# A nanobody against an archaeal RelE/ParE family toxin

The target, a RelE/ParE family toxin from an archaeal type II toxin-antitoxin system: MKLKAHPLFEKDVKKLDKKDREGISVALKRLKENFIRYKPIKGIPNCFRLRIGNLRVVYIVKGDEIWILIVEKRKQVYKEMKKRLR

The starting binder, a nanobody of 119 residues: EVQLVESGGGLVQPGGSLRLSCAASGFTVGYYVVSWVRQAPGKGLEWIGRIYLDGDTDYNPSLQSLVTISRDNSKNTLYLQMNSLRAEDTATYYCARNEFFNNYAFDYWGQGTTVTVSS

Co-folded model of the target and the binder:
């Protein structure tokens, strides 16, 4: 599986402290190994959520690609995700 | 400001090898998909390949045996290694950042570097 990310992903990651950035690296490795293990998001086909501590990584699976949409701490993930899919 | 600057082009003999560079600024290259594209004189654009966040690559099947794309994140730079060059590889070579929603569209382009394969 090949990873690509929404243009705002760089900004999402750069807001994070060192510990959370390391969590993102772990999350990306897990996605490459087993991308279908995580929770599907209701109403959006092939869209999933991975949780690492307080972080949420939202992604879409499309063919052999994983499309990373957003990394965010909890509560605003759904609203921001819909904004980025527009 | 997002910029891509290609370098390393020049004159090379048939059968030779050449490595092109693409220096990125205004964005971190490891967070984006970036492609190499070429245009031979009087011809359309030909996609060569792309590199993903994790370092995986896709290549144009017709070029796959001749090219290798790599990335050095510490220098914010991509490379295109070309081997066994022939006259038909004479072109201007561009690096271009892929759009997220469309693998066939690009939002930023470099100015290009010219490779001439001639005896």
């Amino acid at each position: 599986m090949k990873l690509k990310a929404h243009p705002l992903f760089e900004k999402d990651v750069k807001k994070l402290d060192k510990k959370d950035r390391e969590g993102i690296s772990v999350a990306l490795k897990r996605l490459k190994e087993n991308f279908i293990r995580y929770k599907p998001i209701k109403g959006i086909p092939n869209c999933f959520r991975l949780r690492i501590g307080n972080l949420r990584v939202v992604y879409i699976v499309k063919g052999d690609e994983i499309w990373i949409l957003i990394v965010e701490k909890r509560k605003q993930v759904y609203k921001e995700m819909k904004k980025r899919l527009r | 400001e997002v910029q891509l600057v290609e370098s390393g082009g020049g004159l090379v003999q048939p059968g030779g090898s050449l490595r092109l560079s693409c220096a990125a600024s205004g964005f971190t290259v490891g967070y984006y998909v970036v492609s190499w594209v070429r245009q031979a004189p009087g011809k359309g654009l030909e996609w060569i390949g792309r590199i993903y966040l994790d370092g995986d690559t896709d290549y144009n099947p017709s070029l796959q045996s001749l090219v290798t794309i790599s990335r050095d994140n510490s220098k914010n730079t991509l490379y295109l290694q070309m081997n066994s060059l022939r006259a038909e590889d004479t072109a201007t070579y561009y690096c271009a950042r892929n759009e997220f929603f469309n693998n066939y569209a690009f939002d930023y382009w470099g100015q290009g570097t010219t490779v001439t394969v001639s005896s």

The site spans the target's N-terminal strand (Lys2 to Ala5), the following loop and helix (His6 to Lys14), a helix bearing Leu28 and Lys32, and a strand bearing Glu65, Trp67 and Leu69. The binder's CDR1 lies around target Glu10, CDR2 runs beside the N-terminal strand, and CDR3 reaches across to target Trp67.

Numbering is sequential along each chain and follows no antibody scheme; residues are the binder's unless assigned to the target. Each variant is made from the best design so far, called the template, and compared with it. All structures and binding changes are computed, not measured.

## 1. Phe100→Met and Asn103→Tyr

The variant with Phe100→Met and Asn103→Tyr is predicted to be a far weaker binder than the template. In CDR3, Phe100 rests against target Lys4 through Pro7, Trp67 and Leu69, while Asn103 hydrogen-bonds to target Lys4 and Glu65. The variant cannot be placed reliably. Losing the ring, enlarging the small polar residue, or both may be responsible.

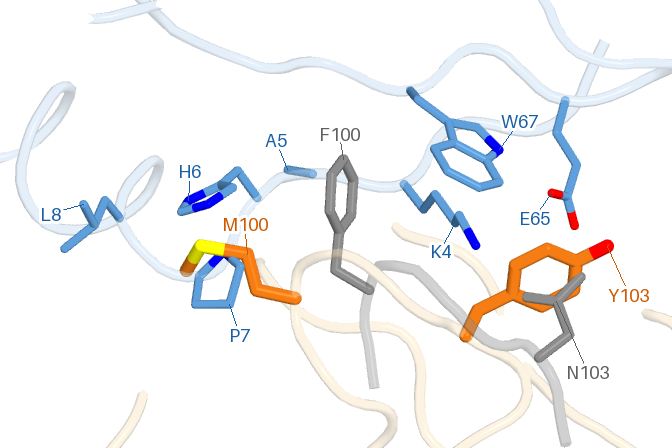
Phe100→Met and Asn103→Tyr laid onto the template's pose near target Lys4, Glu65 and Trp67, with old side chains gray, new ones orange and target residues blue. In every panel, a dashed line is a polar contact in that particular model; the text counts only contacts that most of the models share.

## 2. Thr28→Asn and Phe100→Trp

As modelled, Thr28→Asn with Phe100→Trp probably impairs recognition of the target. In CDR1, Asn28 keeps the backbone hydrogen bond to target Glu10 but loses the one from threonine's side chain. Trp100 retains most contacts but no longer packs against target Lys4, and Phe101 leaves target Leu85. Either edit could account for the decline.

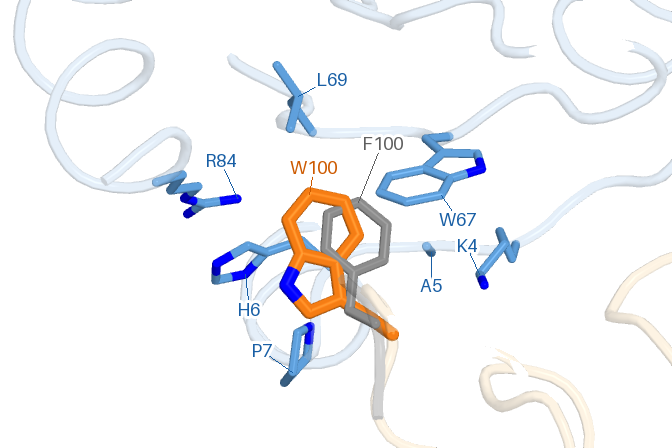
Phe100→Trp among target Lys4, His6, Pro7, Trp67 and Leu69.

## 3. Asp54→Phe

For binding to the target, Asp54→Phe is predicted to be beneficial. In CDR2, Asp54 forms a salt bridge with target Lys32 and a hydrogen bond to the backbone of target Leu3. Phenylalanine gives up both bonds, stays against both residues and also reaches target Leu28. Covering this nonpolar patch apparently outweighs the polar losses. This variant becomes the template.

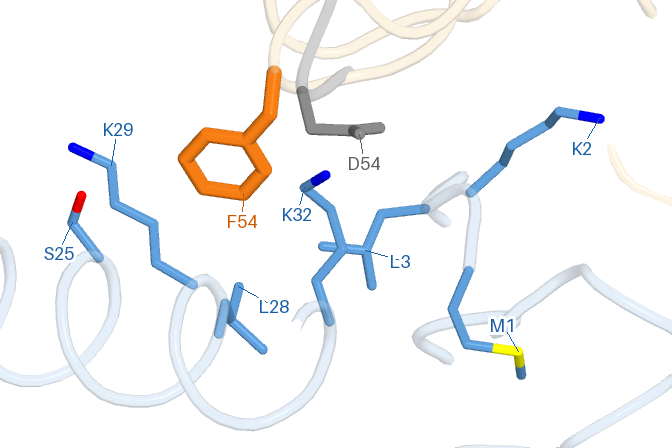
Asp54→Phe beside target Leu3, Leu28 and Lys32.

## 4. Tyr31→Ile

Think of Tyr31→Ile as a predicted downgrade to binding. The CDR1 tyrosine lies along the target helix at Phe9, Glu10 and Val13. Isoleucine touches only the first two, which suggests that a shorter, branched side chain cannot span this surface.

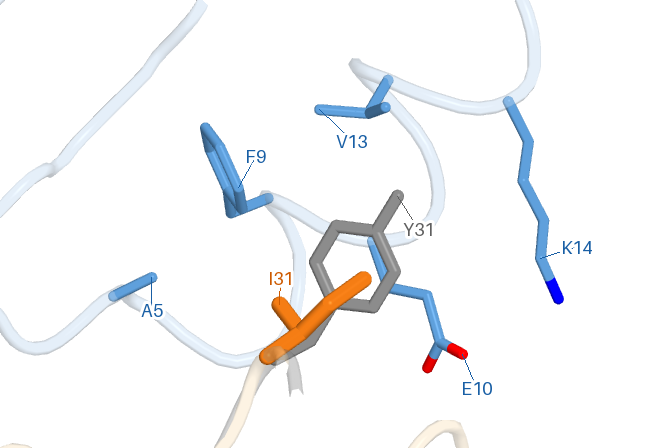
Tyr31→Ile beside target Phe9, Glu10 and Val13.

## 5. Asp58→Glu

With Asp58→Glu, predicted affinity stays about level with the template's. Both CDR2 side chains lie against target Lys2 and near the like charge of target Glu65. Glutamate loses the salt bridge to that lysine but also escapes the negative charge of target Asp64, so the effects may cancel. The template keeps Asp58.

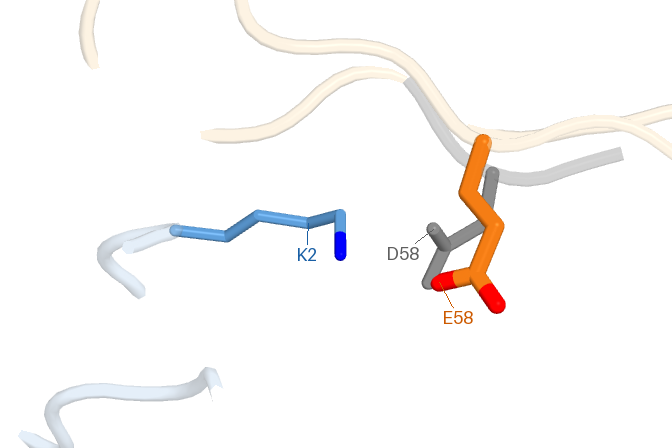
Asp58→Glu next to target Lys2.

## 6. Phe100→Asp

The Phe100→Asp variant is computed to be a much weaker binder than the template. No dependable pose emerges, so its contacts are unknown. A small, charged carboxylate is presumably a poor substitute for a ring on the largely nonpolar surface of target Pro7, Trp67 and Leu69.

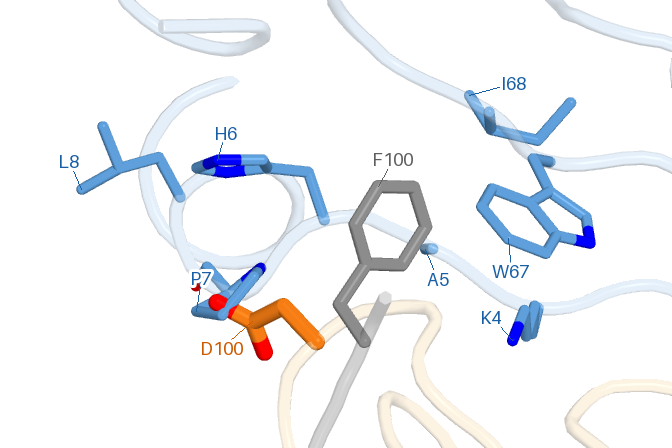
Phe100→Asp laid onto the template's pose near target Lys4, His6, Pro7 and Trp67.

## 7. Asp58→Pro

By prediction, Asp58→Pro probably impairs recognition severely. Proline makes no lasting contact with the target, the binder shifts, and Phe54 comes away from target Leu3. Since glutamate loses the salt bridge to target Lys2 without evident cost, the likelier causes are the lost packing or proline's constraint on the CDR2 backbone.

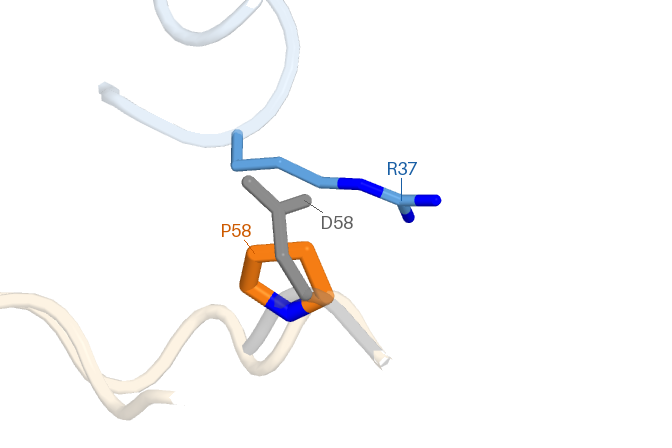
Asp58→Pro with the template laid onto the new pose, near target Arg37.

## 8. Leu53→Val

For binding, Leu53→Val is expected to be harmful. Both CDR2 residues pair backbone to backbone with target Leu3 and sit against target Leu3 and Lys4. Valine is smaller and branches nearer the backbone, but the contacts themselves do not explain the result.

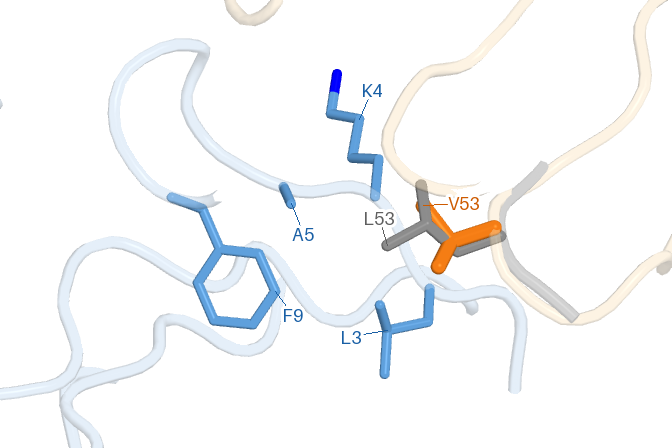
Leu53→Val beside target Leu3, Lys4, Ala5 and Phe9.

## 9. Tyr52→Phe

Tyr52→Phe amounts to a large downgrade in modelled binding. The CDR2 ring still meets target Lys2, Leu3 and Glu65, but without its hydroxyl it cannot hydrogen-bond to that glutamate. With the packing preserved, this bond appears to be a major support of the interface.

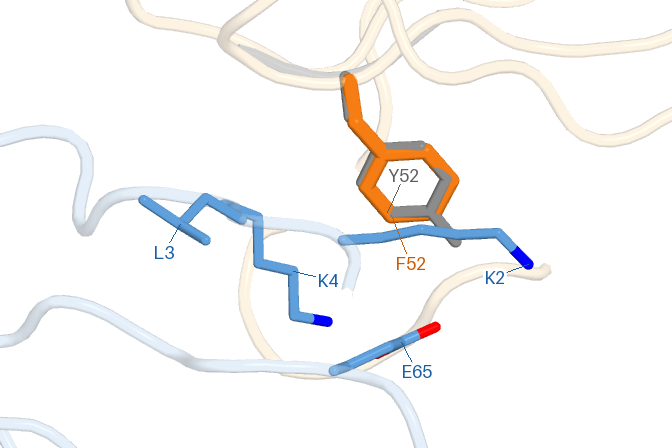
Tyr52→Phe among target Lys2, Leu3, Lys4 and Glu65.

## 10. Tyr31→Lys

With Tyr31→Lys, predicted affinity falls far below the template's. Tyrosine covers target Phe9, Glu10 and Val13, whereas the lysine variant has no trustworthy placement. Although lysine could in principle pair with the glutamate, this patch seems to prefer a broad ring to a flexible, charged chain.

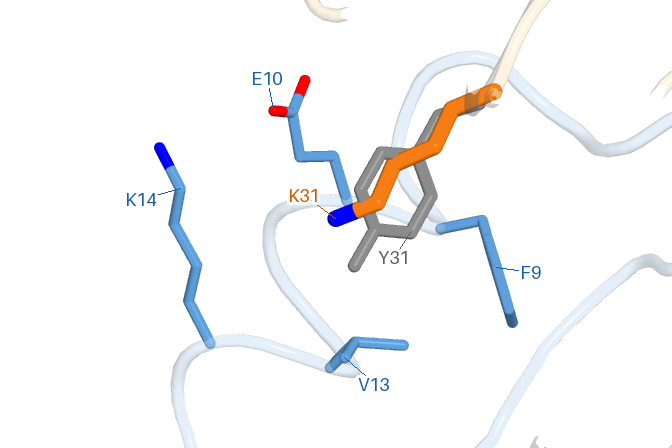
Tyr31→Lys near target Phe9, Glu10, Val13 and Lys14.

## 11. Val33→Gln

The Val33→Gln variant is predicted to bind far more weakly than the template. Val33 in CDR1 rests against target Lys4, which Leu53, Phe100 and Asn103 also contact. The variant's pose is uncertain, but a longer, polar side chain may fit badly in such a crowded spot.

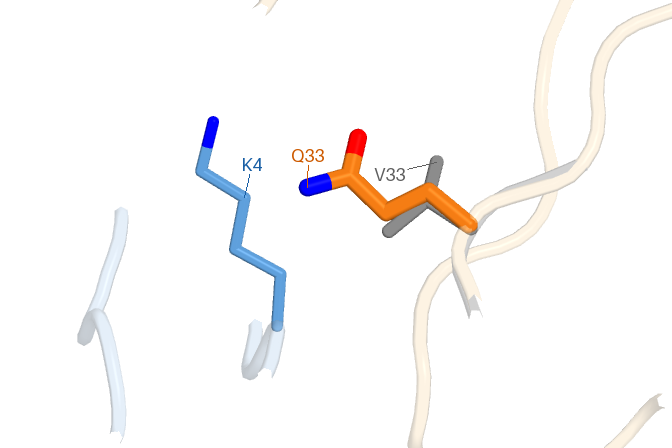
Val33→Gln laid onto the template's pose beside target Lys4.

## 12. Thr57→Arg

As modelled, Thr57→Arg probably leaves recognition intact. Thr57 in CDR2 only grazes target Lys2, and arginine finds no persistent partner, so there seems little to lose or gain. The template keeps threonine.

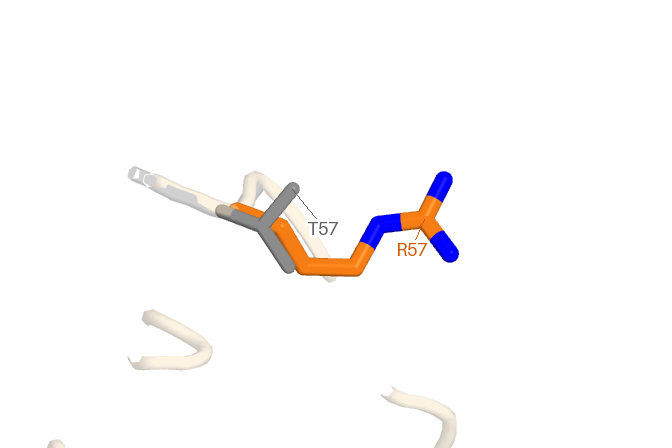
Thr57→Arg, with no target residue close enough to be drawn.

## 13. Tyr31→Phe and Glu99→Asn

For binding, Tyr31→Phe with Glu99→Asn is computed to be beneficial. Phe31 covers target Phe9, Glu10 and Val13 as tyrosine does, and neither residue at CDR3 position 99 engages the target consistently. The contacts therefore leave the gain unexplained. A less polar ring or the removal of a charge from CDR3 might help, but neither edit is tested alone. Both pass into the template.

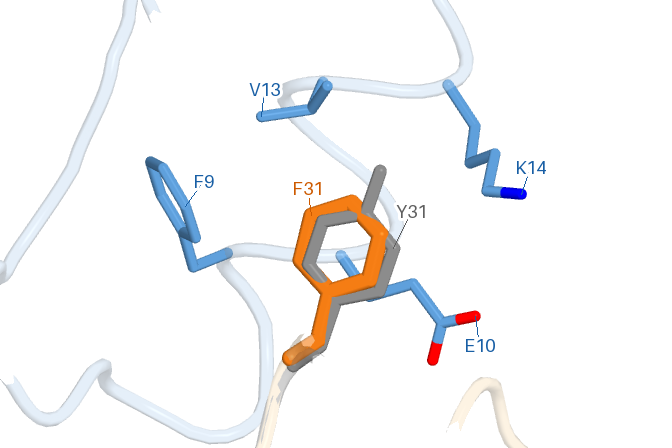
Tyr31→Phe beside target Phe9, Glu10 and Val13.

## 14. Thr57→Glu and Phe100→Arg

Think of Thr57→Glu with Phe100→Arg as a steep predicted downgrade. Position 57 still only brushes target Lys2. Arg100 keeps contact with target His6 and Pro7 but loses the backbone hydrogen bond to target Lys4 and the packing against target Lys4, Ala5, Trp67 and Leu69. Leu53 gains a contact with target Phe9. The losses at position 100 are the likelier cause, given the result of Phe100→Asp alone, though Glu57 may contribute.

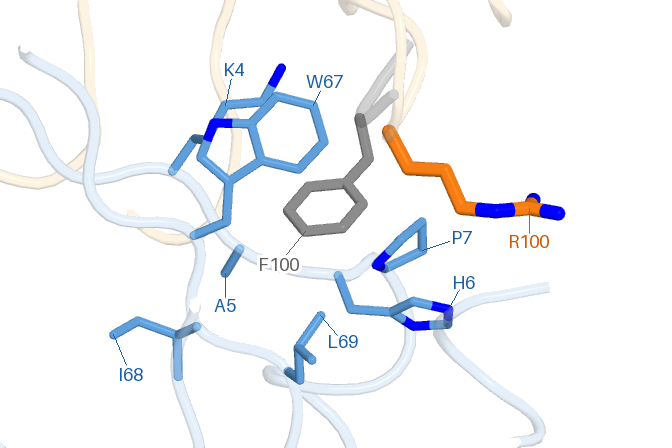
Phe100→Arg among target Lys4, His6, Pro7, Trp67 and Leu69.

## 15. Val33→Tyr

With Val33→Tyr, expected affinity is greatly diminished relative to the template. Tyrosine stays against target Lys4 and even adds a hydrogen bond to it, so the contacts do not account for the drop. Taken with the glutamine variant, it suggests that this position suits a small, nonpolar side chain.

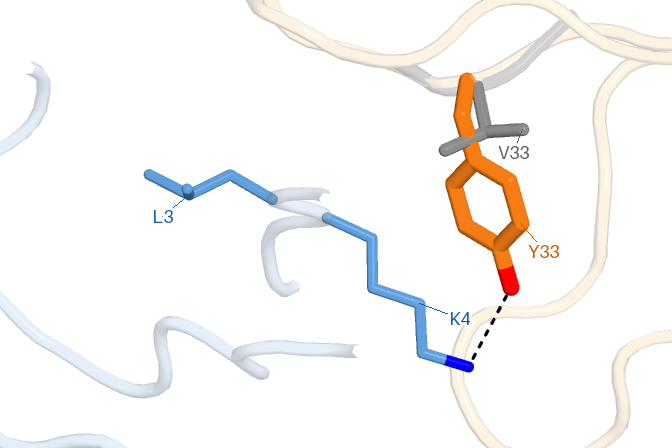
Val33→Tyr beside target Leu3 and Lys4.

## 16. Phe54→Gln and Phe101→Asp

The variant with Phe54→Gln and Phe101→Asp is predicted to be a weaker binder than the template. Phe54 by now spans target Leu3, Leu28, Lys29 and Lys32, and glutamine keeps only the last. In CDR3, Phe101 skims target Trp67 and Arg84, whereas aspartate settles against the tryptophan. Tyr32 also loses its packing against target Pro7. Uncovering the leucines is a plausible cause, but the two edits cannot be separated.

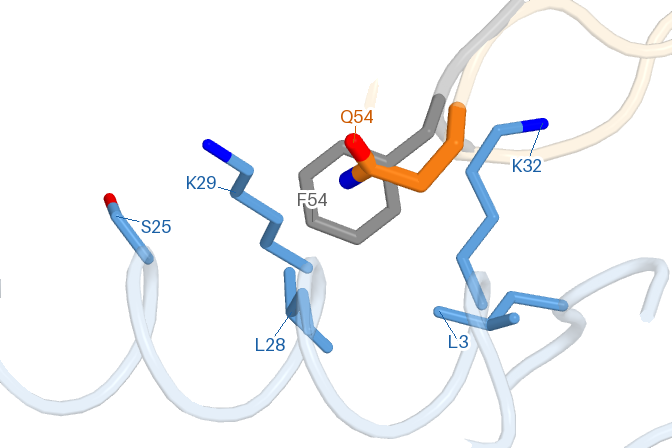
Phe54→Gln beside target Leu3, Leu28, Lys29 and Lys32.

## What the target wants from a binder

The best design overall is variant 13, which carries Tyr31→Phe, Asp54→Phe and Glu99→Asn. It is predicted to bind far better than the starting nanobody, and its interface is modelled with confidence.

Its sequence: EVQLVESGGGLVQPGGSLRLSCAASGFTVGFYVVSWVRQAPGKGLEWIGRIYLFGDTDYNPSLQSLVTISRDNSKNTLYLQMNSLRAEDTATYYCARNNFFNNYAFDYWGQGTTVTVSS

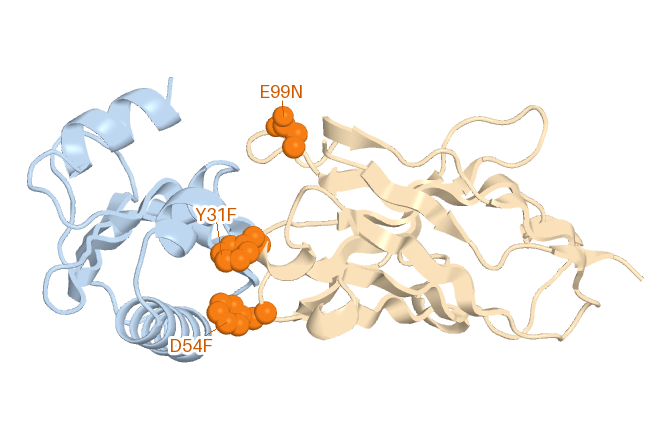
The whole final complex, with the target pale blue, the binder pale orange and the side chains that differ from the start as orange spheres.

The predictions favor aromatic rings on three largely nonpolar patches: Phe31 against target Phe9 and Val13, Phe54 against target Leu3 and Leu28, and Phe100 against target Pro7, Trp67 and Leu69. Along the target's N-terminal strand they favor a compact valine at 33, leucine over valine at 53, and tyrosine at 52, whose hydroxyl reaches target Glu65.

The best design also retains polar links from Thr28 and Tyr32 to target Glu10, from Asp56 to target Lys32, and from Asn103 to target Lys4 and Glu65, although no variant tests these singly. Arginine at 57 and glutamate at 58 are tolerated without predicted gain.

The predictions argue against charge at 31 or 100, a shorter aliphatic residue at 31, larger polar residues at 33, loss of the hydroxyl at 52, and proline at 58.